A binder for this site has to satisfy two kinds of chemistry at once. The surface mixes charged side chains of both signs with oily patches, and it also has strands, whose backbones can hydrogen-bond with a partner. The target is a homeodomain-like domain-containing protein from Thermomonas, and the sequence shown may be just one domain of it. The binder is a 63-residue minibinder. Everything said here about structure or binding was computed from predicted models; nothing was measured.

Target sequence: MSQVIRELLDAGVTAEQVERLVTEMGGLSVYLPRQYDPARSAVCRDLTEVAGEQAARTLVQHYAGCRIVIPLGQAFMRERLRARIARMRAAGHSVPQIARTLRVHVRQVQRLLRETQDVVA

Starting binder sequence: MEILYDKDGITAYRSRSLIQVAYKGKVYAYDGDIKTIDELLEQLEDAPKEVVEVAKKVFKKLQ

Predicted complex (target, then binder):
């Protein structure tokens, strides 16, 4: 898992906010200003709109004056999907219902459920 | 999304408040509300010259 993502989660940014960040801004090379200032910095504004004020402040705190690449978050997003599938399965949903609800192919739902069982078992 | 430049393998577009320049598989974002070339150069300090030159052209175009 990316250090950037870990820093955000450790600062209390929600997993949902991190999801939005990596989905909407992943792969972008951005310059973080020396101070959090959404009135003067479009980077601060966009980060705040996408992932919330706490996320924007945390990135500025850690990377002030630096250019960073927003993580793609592929491993993080896979774990988020796995957790959603597991919760729906525990709630009694069928594999086809999970696939339809999460808009993921049935094969992928089955694969992620199998991987979860392999780890736990 | 508004396309602002698209030539020679370099594309610049606006998404939200940022201008994003795609070049050689990477995307460089900078503040679309900048007022001076000095601000632009600061935000693109480590970016390729080709990205900086396109960003300058876009900046002049938006004046």
């Amino acid at each position: 898992m990316s250090q950037v993502i870990r820093e955000l989660l450790d600062a209390g940014v929600t997993a949902e906010q991190v999801e939005r960040l990596v989905t909407e801004m992943g792969g972008l090379s951005v310059y973080l200003p020396r101070q959090y200032d959404p009135a003067r910095s479009a980077v601060c504004r966009d980060l705040t709109e996408v992932a919330g004020e706490q996320a924007a402040r945390t990135l500025v705190q850690h990377y002030a004056g630096c250019r960073i690449v927003i993580p793609l978050g592929q491993a993080f997003m896979r774990e988020r999907l796995r957790a959603r599938i597991a919760r729906m399965r525990a709630a009694g949903h069928s594999v086809p219902q999970i696939a339809r609800t999460l808009r993921v192919h049935v094969r992928q739902v089955q694969r992620l459920l199998r991987e979860t069982q392999d780890v736990v078992a | 999304m508004e396309i602002l430049y698209d030539k020679d393998g370099i594309t610049a577009y606006r998404s939200r408040s940022l201008i994003q320049v795609a070049y050689k598989g990477k995307v460089y974002a900078y503040d679309g509300d900048i007022k001076t070339i000095d601000e632009l150069l600061e935000q693109l300090e480590d970016a390729p010259k080709e990205v900086v030159e396109v960003a300058k052209k876009v900046f002049k175009k938006l004046q």

The target's part of the site includes the acids E24, D46 and E49, the bases R34, R45 and R67, and the oily residues L28, A42 and V43. For the starting binder, the prediction settled on no trustworthy placement against them. It was the first reference.

## D31P

The first candidate carried D31P, in the binder's fourth strand. With no reliable placement, we could not say what D31 touched.

Predicted affinity was matched to the reference, which stayed as it was. P31 gave no dependable placement either, so the contacts could not explain the tie.

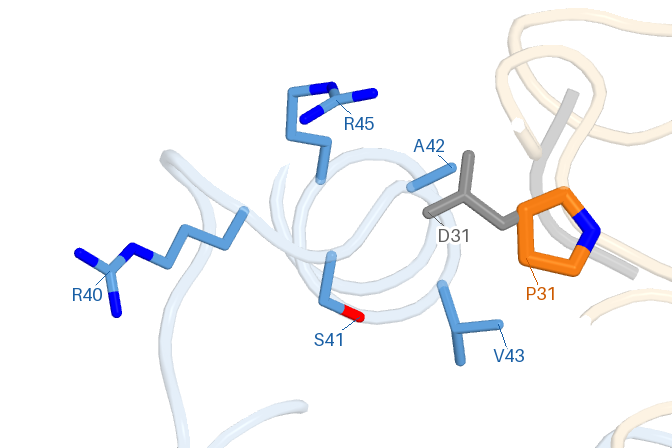
Close-up of D31P, with the old side chain gray, the new one orange, and the target's R40, S41, A42, V43 and R45 blue. These views use one predicted model apiece and draw its polar contacts as dashes; the text follows the consensus of the predictions, so the two can differ.

## R16Y

Next came R16Y, in a binder loop. This edit swapped a long, positively charged side chain for an aromatic one. The contacts of R16 were still unknown.

Regarding the target, the R16Y variant was predicted to be a worse binder than the reference, so R16 stayed. Y16 brought no reliable placement. Losing the positive charge may have mattered, but no contact was there to show it.

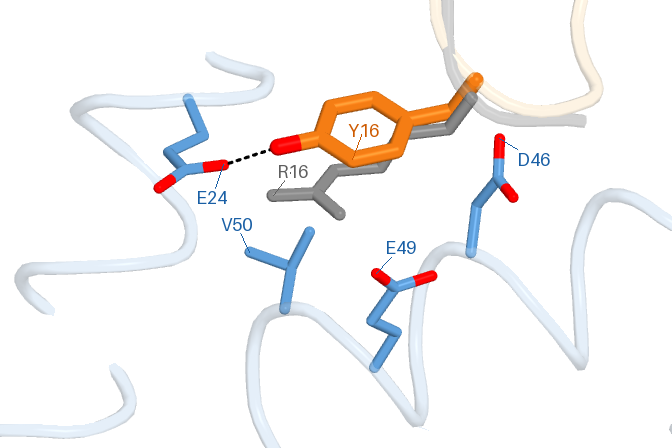
Close-up of R16Y beside the target's E24, D46, E49 and V50.

## A29V

This candidate carried A29V, a modest increase in bulk on the fourth strand. Again, the old residue had no contacts we could trust.

According to the prediction, A29V made the binder worse at holding the target, and A29 was kept. The model still found no convincing placement. Added bulk was a possible cause, though not one the contacts could confirm.

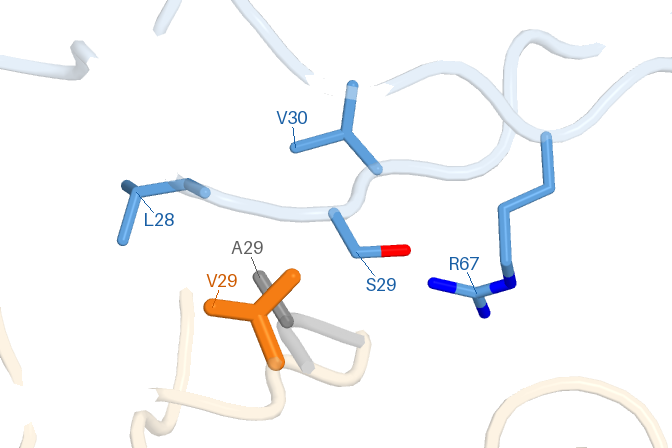
Close-up of A29V beside the target's L28, S29, V30 and R67.

## Q20P

Q20P fell in the binder's third strand, replacing a flexible polar side chain with a compact, rigid ring. Q20 had no readable contacts.

Binding after Q20P was predicted to be far better than that of the reference, and P20 was carried forward. The binder now had a confident placement, with P20 against the target's L28. A less polar side chain probably suits that oily neighbor better.

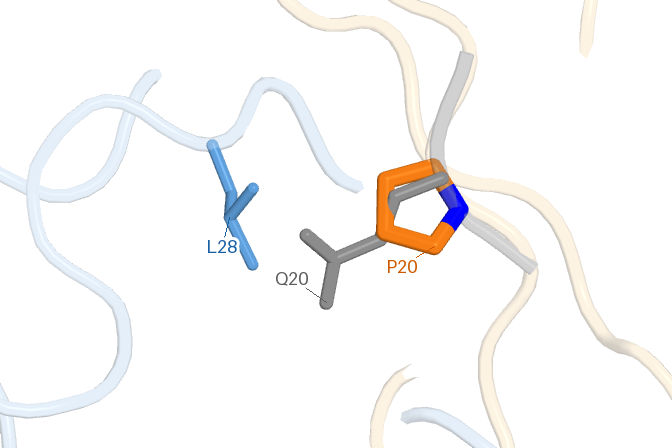
Close-up of Q20P beside the target's L28.

## S17H

With a placement in hand, contacts could be read. In the binder's loop, S17 touched the target's A42 and hydrogen-bonded to D46 through both its backbone and its side chain. The edit was S17H.

Scoring S17H suggested unchanged binding to the target, so the reference kept S17. H17 retained both kinds of hydrogen bond and also touched R45 and D46, while the neighboring R16 lost its packing against E49. That loss may have offset the extra contact.

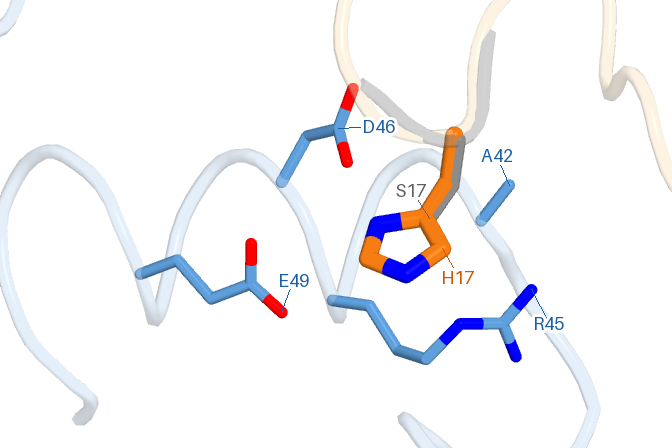
Close-up of S17H beside the target's A42, R45, D46 and E49.

## R16K

R16 could now be seen forming salt bridges with the target's E24 and E49, and lying against D46, E49 and V50. R16K kept the positive charge on a different side chain.

With R16K in the sequence, affinity was predicted to be lower, and R16 stayed. K16 kept the packing and the salt bridge with E49, but not the one with E24. Losing one of two charge pairings is a likely reason.

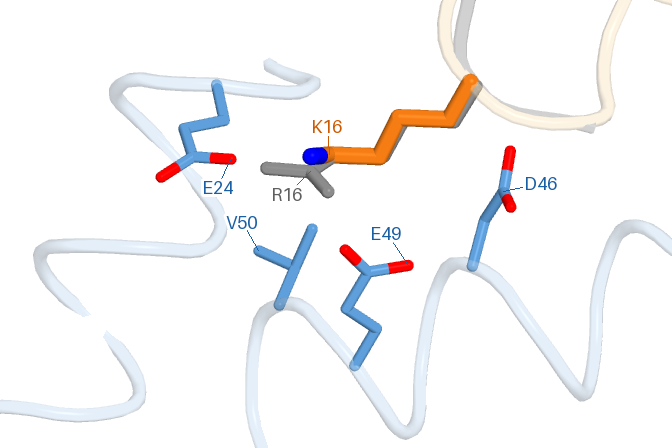
Close-up of R16K beside the target's E24, D46, E49 and V50.

## D31N

Back on the fourth strand, the side chain of D31 hydrogen-bonded to the backbone of the target's A42 and rested against that residue. D31N removed the negative charge while barely changing the size.

Predicted affinity was greatly decreased relative to the reference, which kept D31. The confident placement disappeared, leaving no contacts to read for N31. Since size hardly changed, the missing charge is the natural suspect.

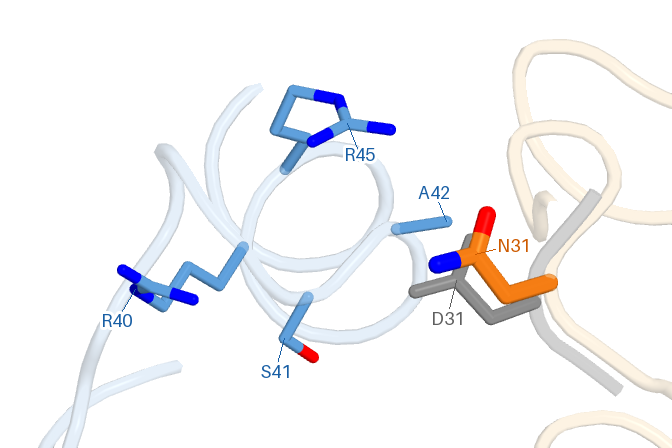
Close-up of D31N beside the target's R40, S41, A42 and R45.

## S15K

In the binder's loop, S15 made only slight contact with the target's D46. S15K put a long, positively charged side chain there.

Regarding the target, the S15K variant was predicted to be a better binder than the reference, and K15 was carried forward. Its side chain hydrogen-bonded to the backbone of E24. There were costs: R16 lost its packing on E49, and L18 lost both its packing and its backbone hydrogen bond with D46. The longer reach of lysine probably outweighed them.

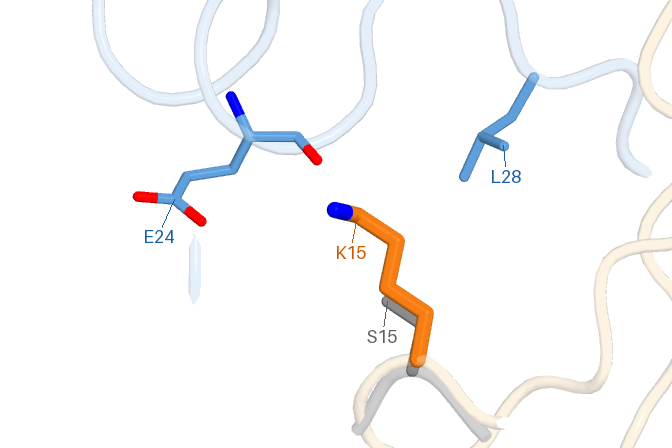
Close-up of S15K beside the target's E24 and L28.

## I34V

I34, in a binder loop, made no lasting contact with the target. I34V trimmed it slightly and kept it oily.

According to the prediction, I34V made the binder worse at holding the target, so I34 stayed. V34 made no lasting contact either, and S17 even gained a hydrogen bond to the target's R45. The contacts did not explain the drop.

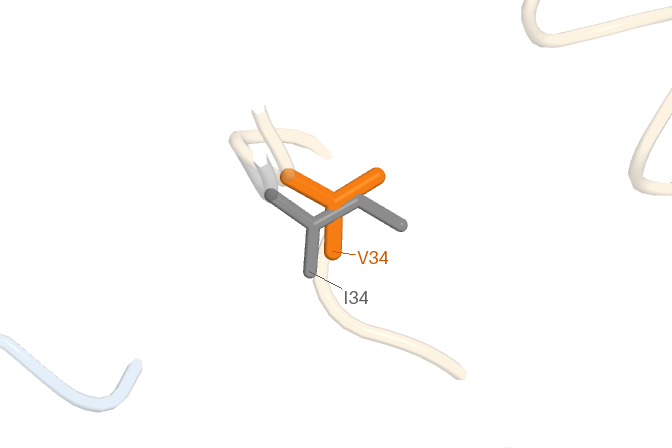
Close-up of I34V, where no target residue is close enough to be drawn.

## D31E

This candidate returned to D31, which still held the target's A42 by packing and by a hydrogen bond to its backbone. D31E kept the negative charge on a longer side chain.

Binding after D31E was predicted to be on par with that of the reference, which remained unchanged. E31 hydrogen-bonded to S41 and to the backbones of A42 and V43, and touched all three. Keeping the acid seems to have preserved binding, though the added contacts brought no predicted gain.

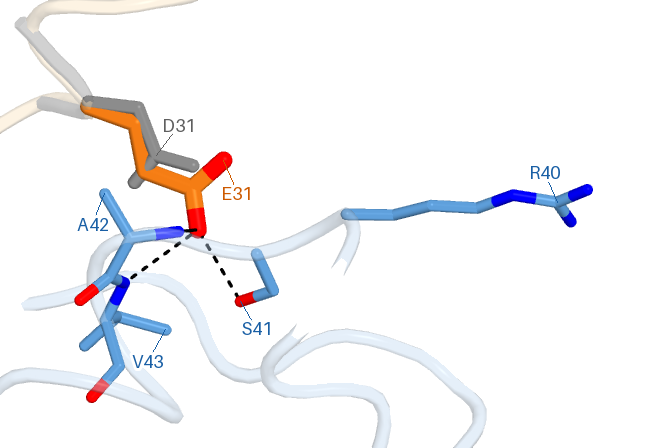
Close-up of D31E beside the target's R40, S41, A42 and V43.

## A29F

A29 now had readable contacts, made by its backbone: strand-to-strand hydrogen bonding with the target's S29, and a hydrogen bond to R67. A29F added a large aromatic ring.

Scoring A29F suggested far poorer binding to the target, and A29 was retained. No confident placement survived. A ring this large may not fit where the two backbones come so close.

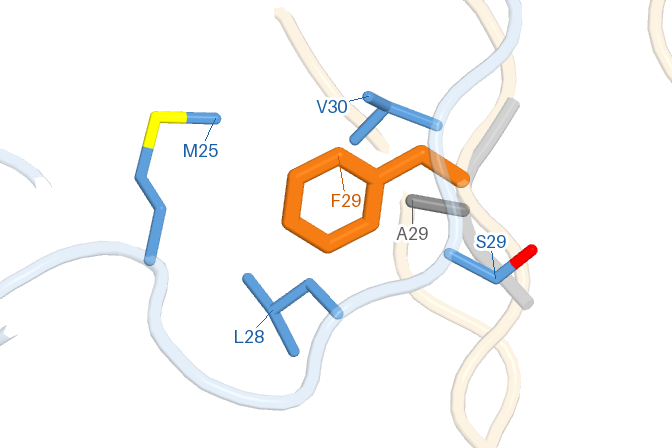
Close-up of A29F beside the target's M25, L28, S29 and V30.

## R16A

R16 still bridged the target's E24 and E49 and lay against D46 and V50. R16A cut the side chain back to a small, uncharged stub.

With R16A in the sequence, affinity was predicted to be far lower, so R16 stayed. A16 kept only a faint touch on D46. Losing both salt bridges is the likely reason.

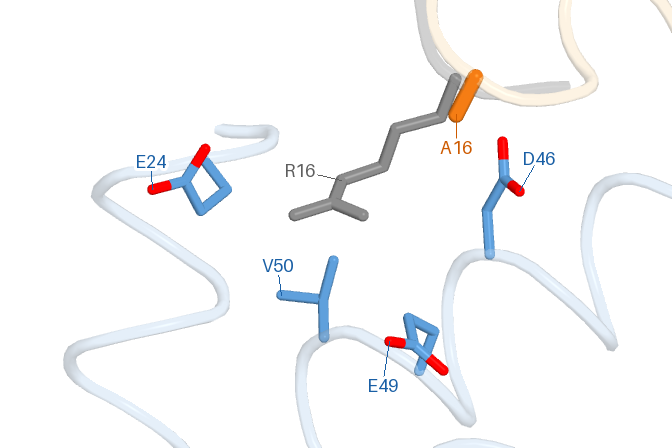
Close-up of R16A beside the target's E24, D46, E49 and V50.

## K15V

K15, by then part of the reference, hydrogen-bonded through its side chain to the backbone of the target's E24. K15V replaced it with a shorter, oily residue.

Predicted affinity was greatly decreased relative to the reference, which kept K15. The placement was lost. Valine's side chain cannot make that hydrogen bond, but S15 had managed without it, so its loss alone is not a full explanation.

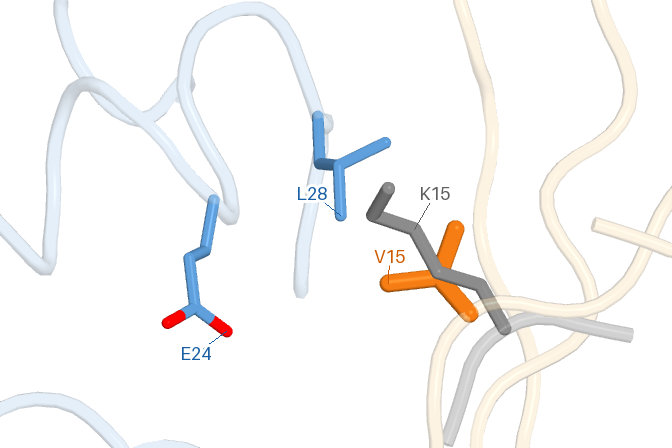
Close-up of K15V beside the target's E24 and L28.

## S17P

S17 still touched the target's A42 and held D46 with backbone and side-chain hydrogen bonds. S17P put a rigid ring in its place.

Regarding the target, the S17P variant was predicted to be a far worse binder than the reference, and S17 stayed. No reliable placement remained. Proline has no polar side chain to bond with D46, whereas the tolerated H17 did.

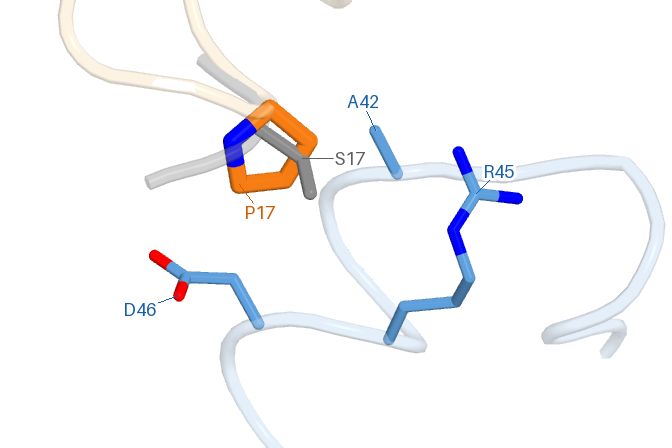
Close-up of S17P beside the target's A42, R45 and D46.

## E45K

E45, in a binder loop, had no lasting contact with the target. E45K reversed its charge.

According to the prediction, E45K made the binder better at holding the target, and K45 was carried forward. Yet the one new feature was K45 sitting near the target's R34, a pairing of like charges that should repel. The contacts do not explain this gain.

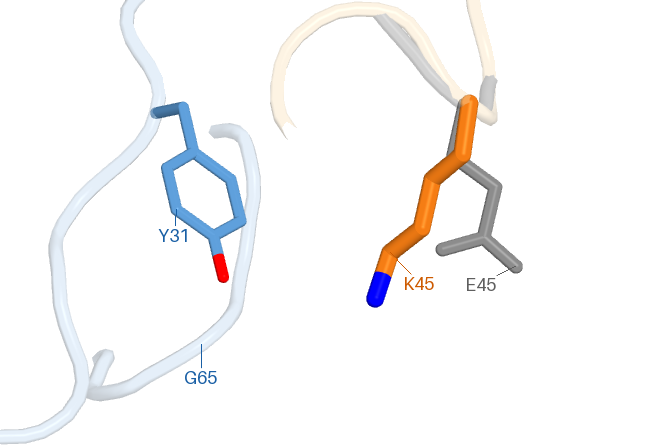
Close-up of E45K beside the target's Y31 and G65.

## P20Q

P20 lay against the target's L28. P20Q restored the original glutamine, now in a reference that also carried K15 and K45.

Binding after P20Q was predicted to be far worse than that of the reference, so P20 stayed. Q20 still touched L28, and L18 gained packing on D46, but K15 lost its hydrogen bond to the backbone of E24. Glutamine's polarity is probably a poorer match for L28, and the lost bond may have added to the harm.

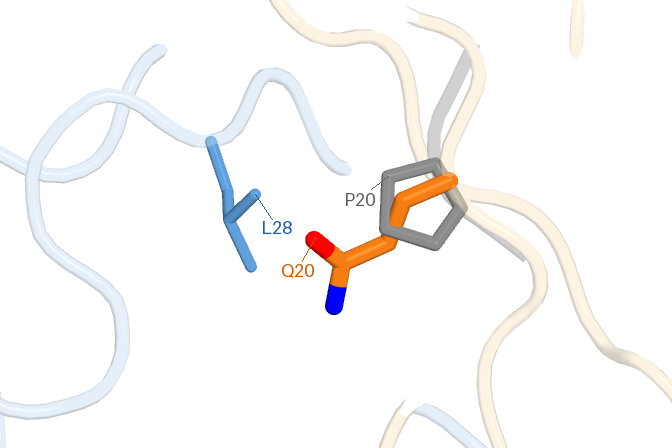
Close-up of P20Q beside the target's L28.

## L44F

L44, in the binder's first helix, only grazed the target's R67. L44F offered a larger, aromatic side chain.

Scoring L44F suggested far poorer binding to the target, and L44 was kept. F44 did lie against R67, but E42 lost its packing on Y31. The extra bulk may have disturbed its neighbors.

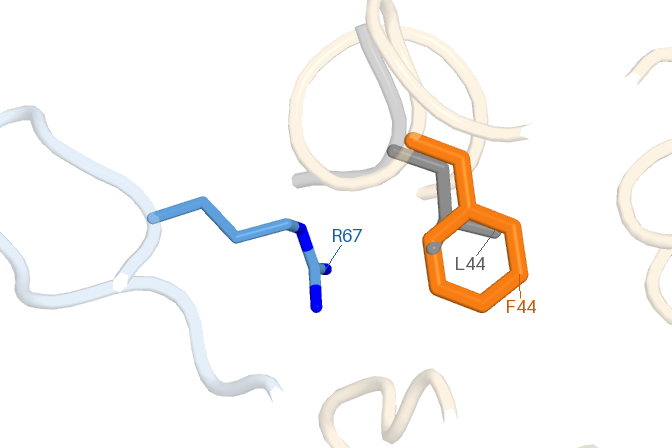
Close-up of L44F beside the target's R67.

## A29Y

A29 was still using its backbone to hydrogen-bond with the target's S29 and R67. A29Y introduced a large ring bearing a polar hydroxyl.

With A29Y in the sequence, affinity was predicted to be far lower, and the reference kept A29. The confident placement vanished, as with phenylalanine. The hydroxyl did not rescue the edit, so bulk remains the likelier problem.

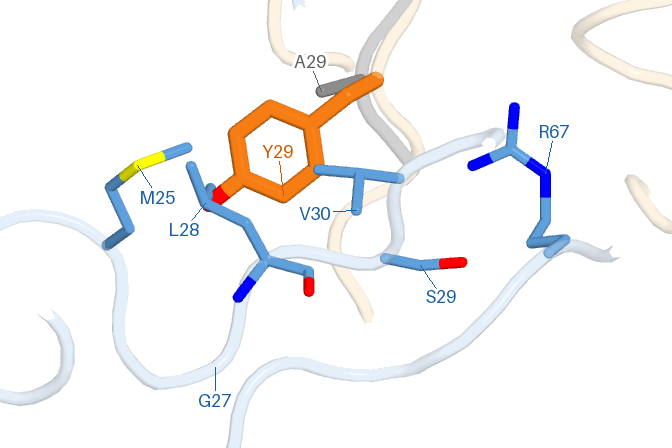
Close-up of A29Y, laid onto the earlier design's placement, beside the target's M25, G27, L28, S29, V30 and R67.

## What this target wants from a binder

The overall best was the reference carrying Q20P, S15K and E45K, predicted to bind far better than the starting design.

Final binder sequence: MEILYDKDGITAYRKRSLIPVAYKGKVYAYDGDIKTIDELLEQLKDAPKEVVEVAKKVFKKLQ

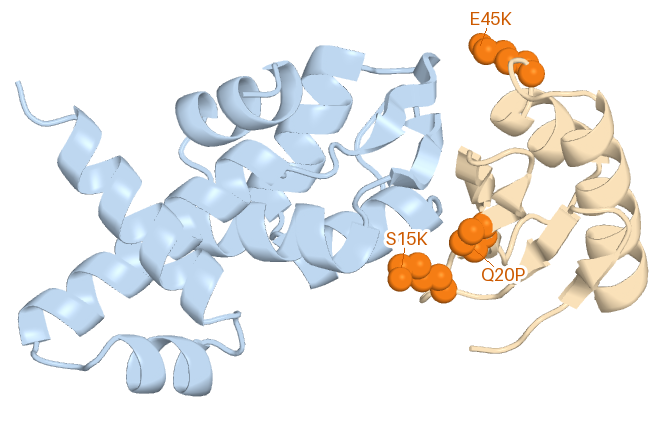
The whole final complex, with the target pale blue, the binder pale orange, and the side chains that differ from the start as orange spheres.

The predictions favor arginine at binder position 16, where it can pair with both E24 and E49 of the target; lysine was worse and alanine far worse. Position 15 favors lysine over serine, and valine should be avoided. Position 17 needs a residue that can hydrogen-bond with the target's D46: serine and histidine served equally, and proline did not.

Position 20 favors proline against the target's L28, a preference seen when it was added and again when it was removed. Position 29 should stay small, because its backbone does the work and every larger side chain tried was predicted to be worse. Position 31 wants an acid, aspartate or glutamate, near the target's A42; the proline result came before there was a placement and settles little.

On the helix, leucine is favored over phenylalanine at position 44. Isoleucine at 34 and lysine at 45 were also preferred, for reasons the contacts leave open. The final model also shows D33 paired with the target's R45, and E42 and Q43 against Y31. No edit tested those three, so they are sensible to keep but unproven even by prediction.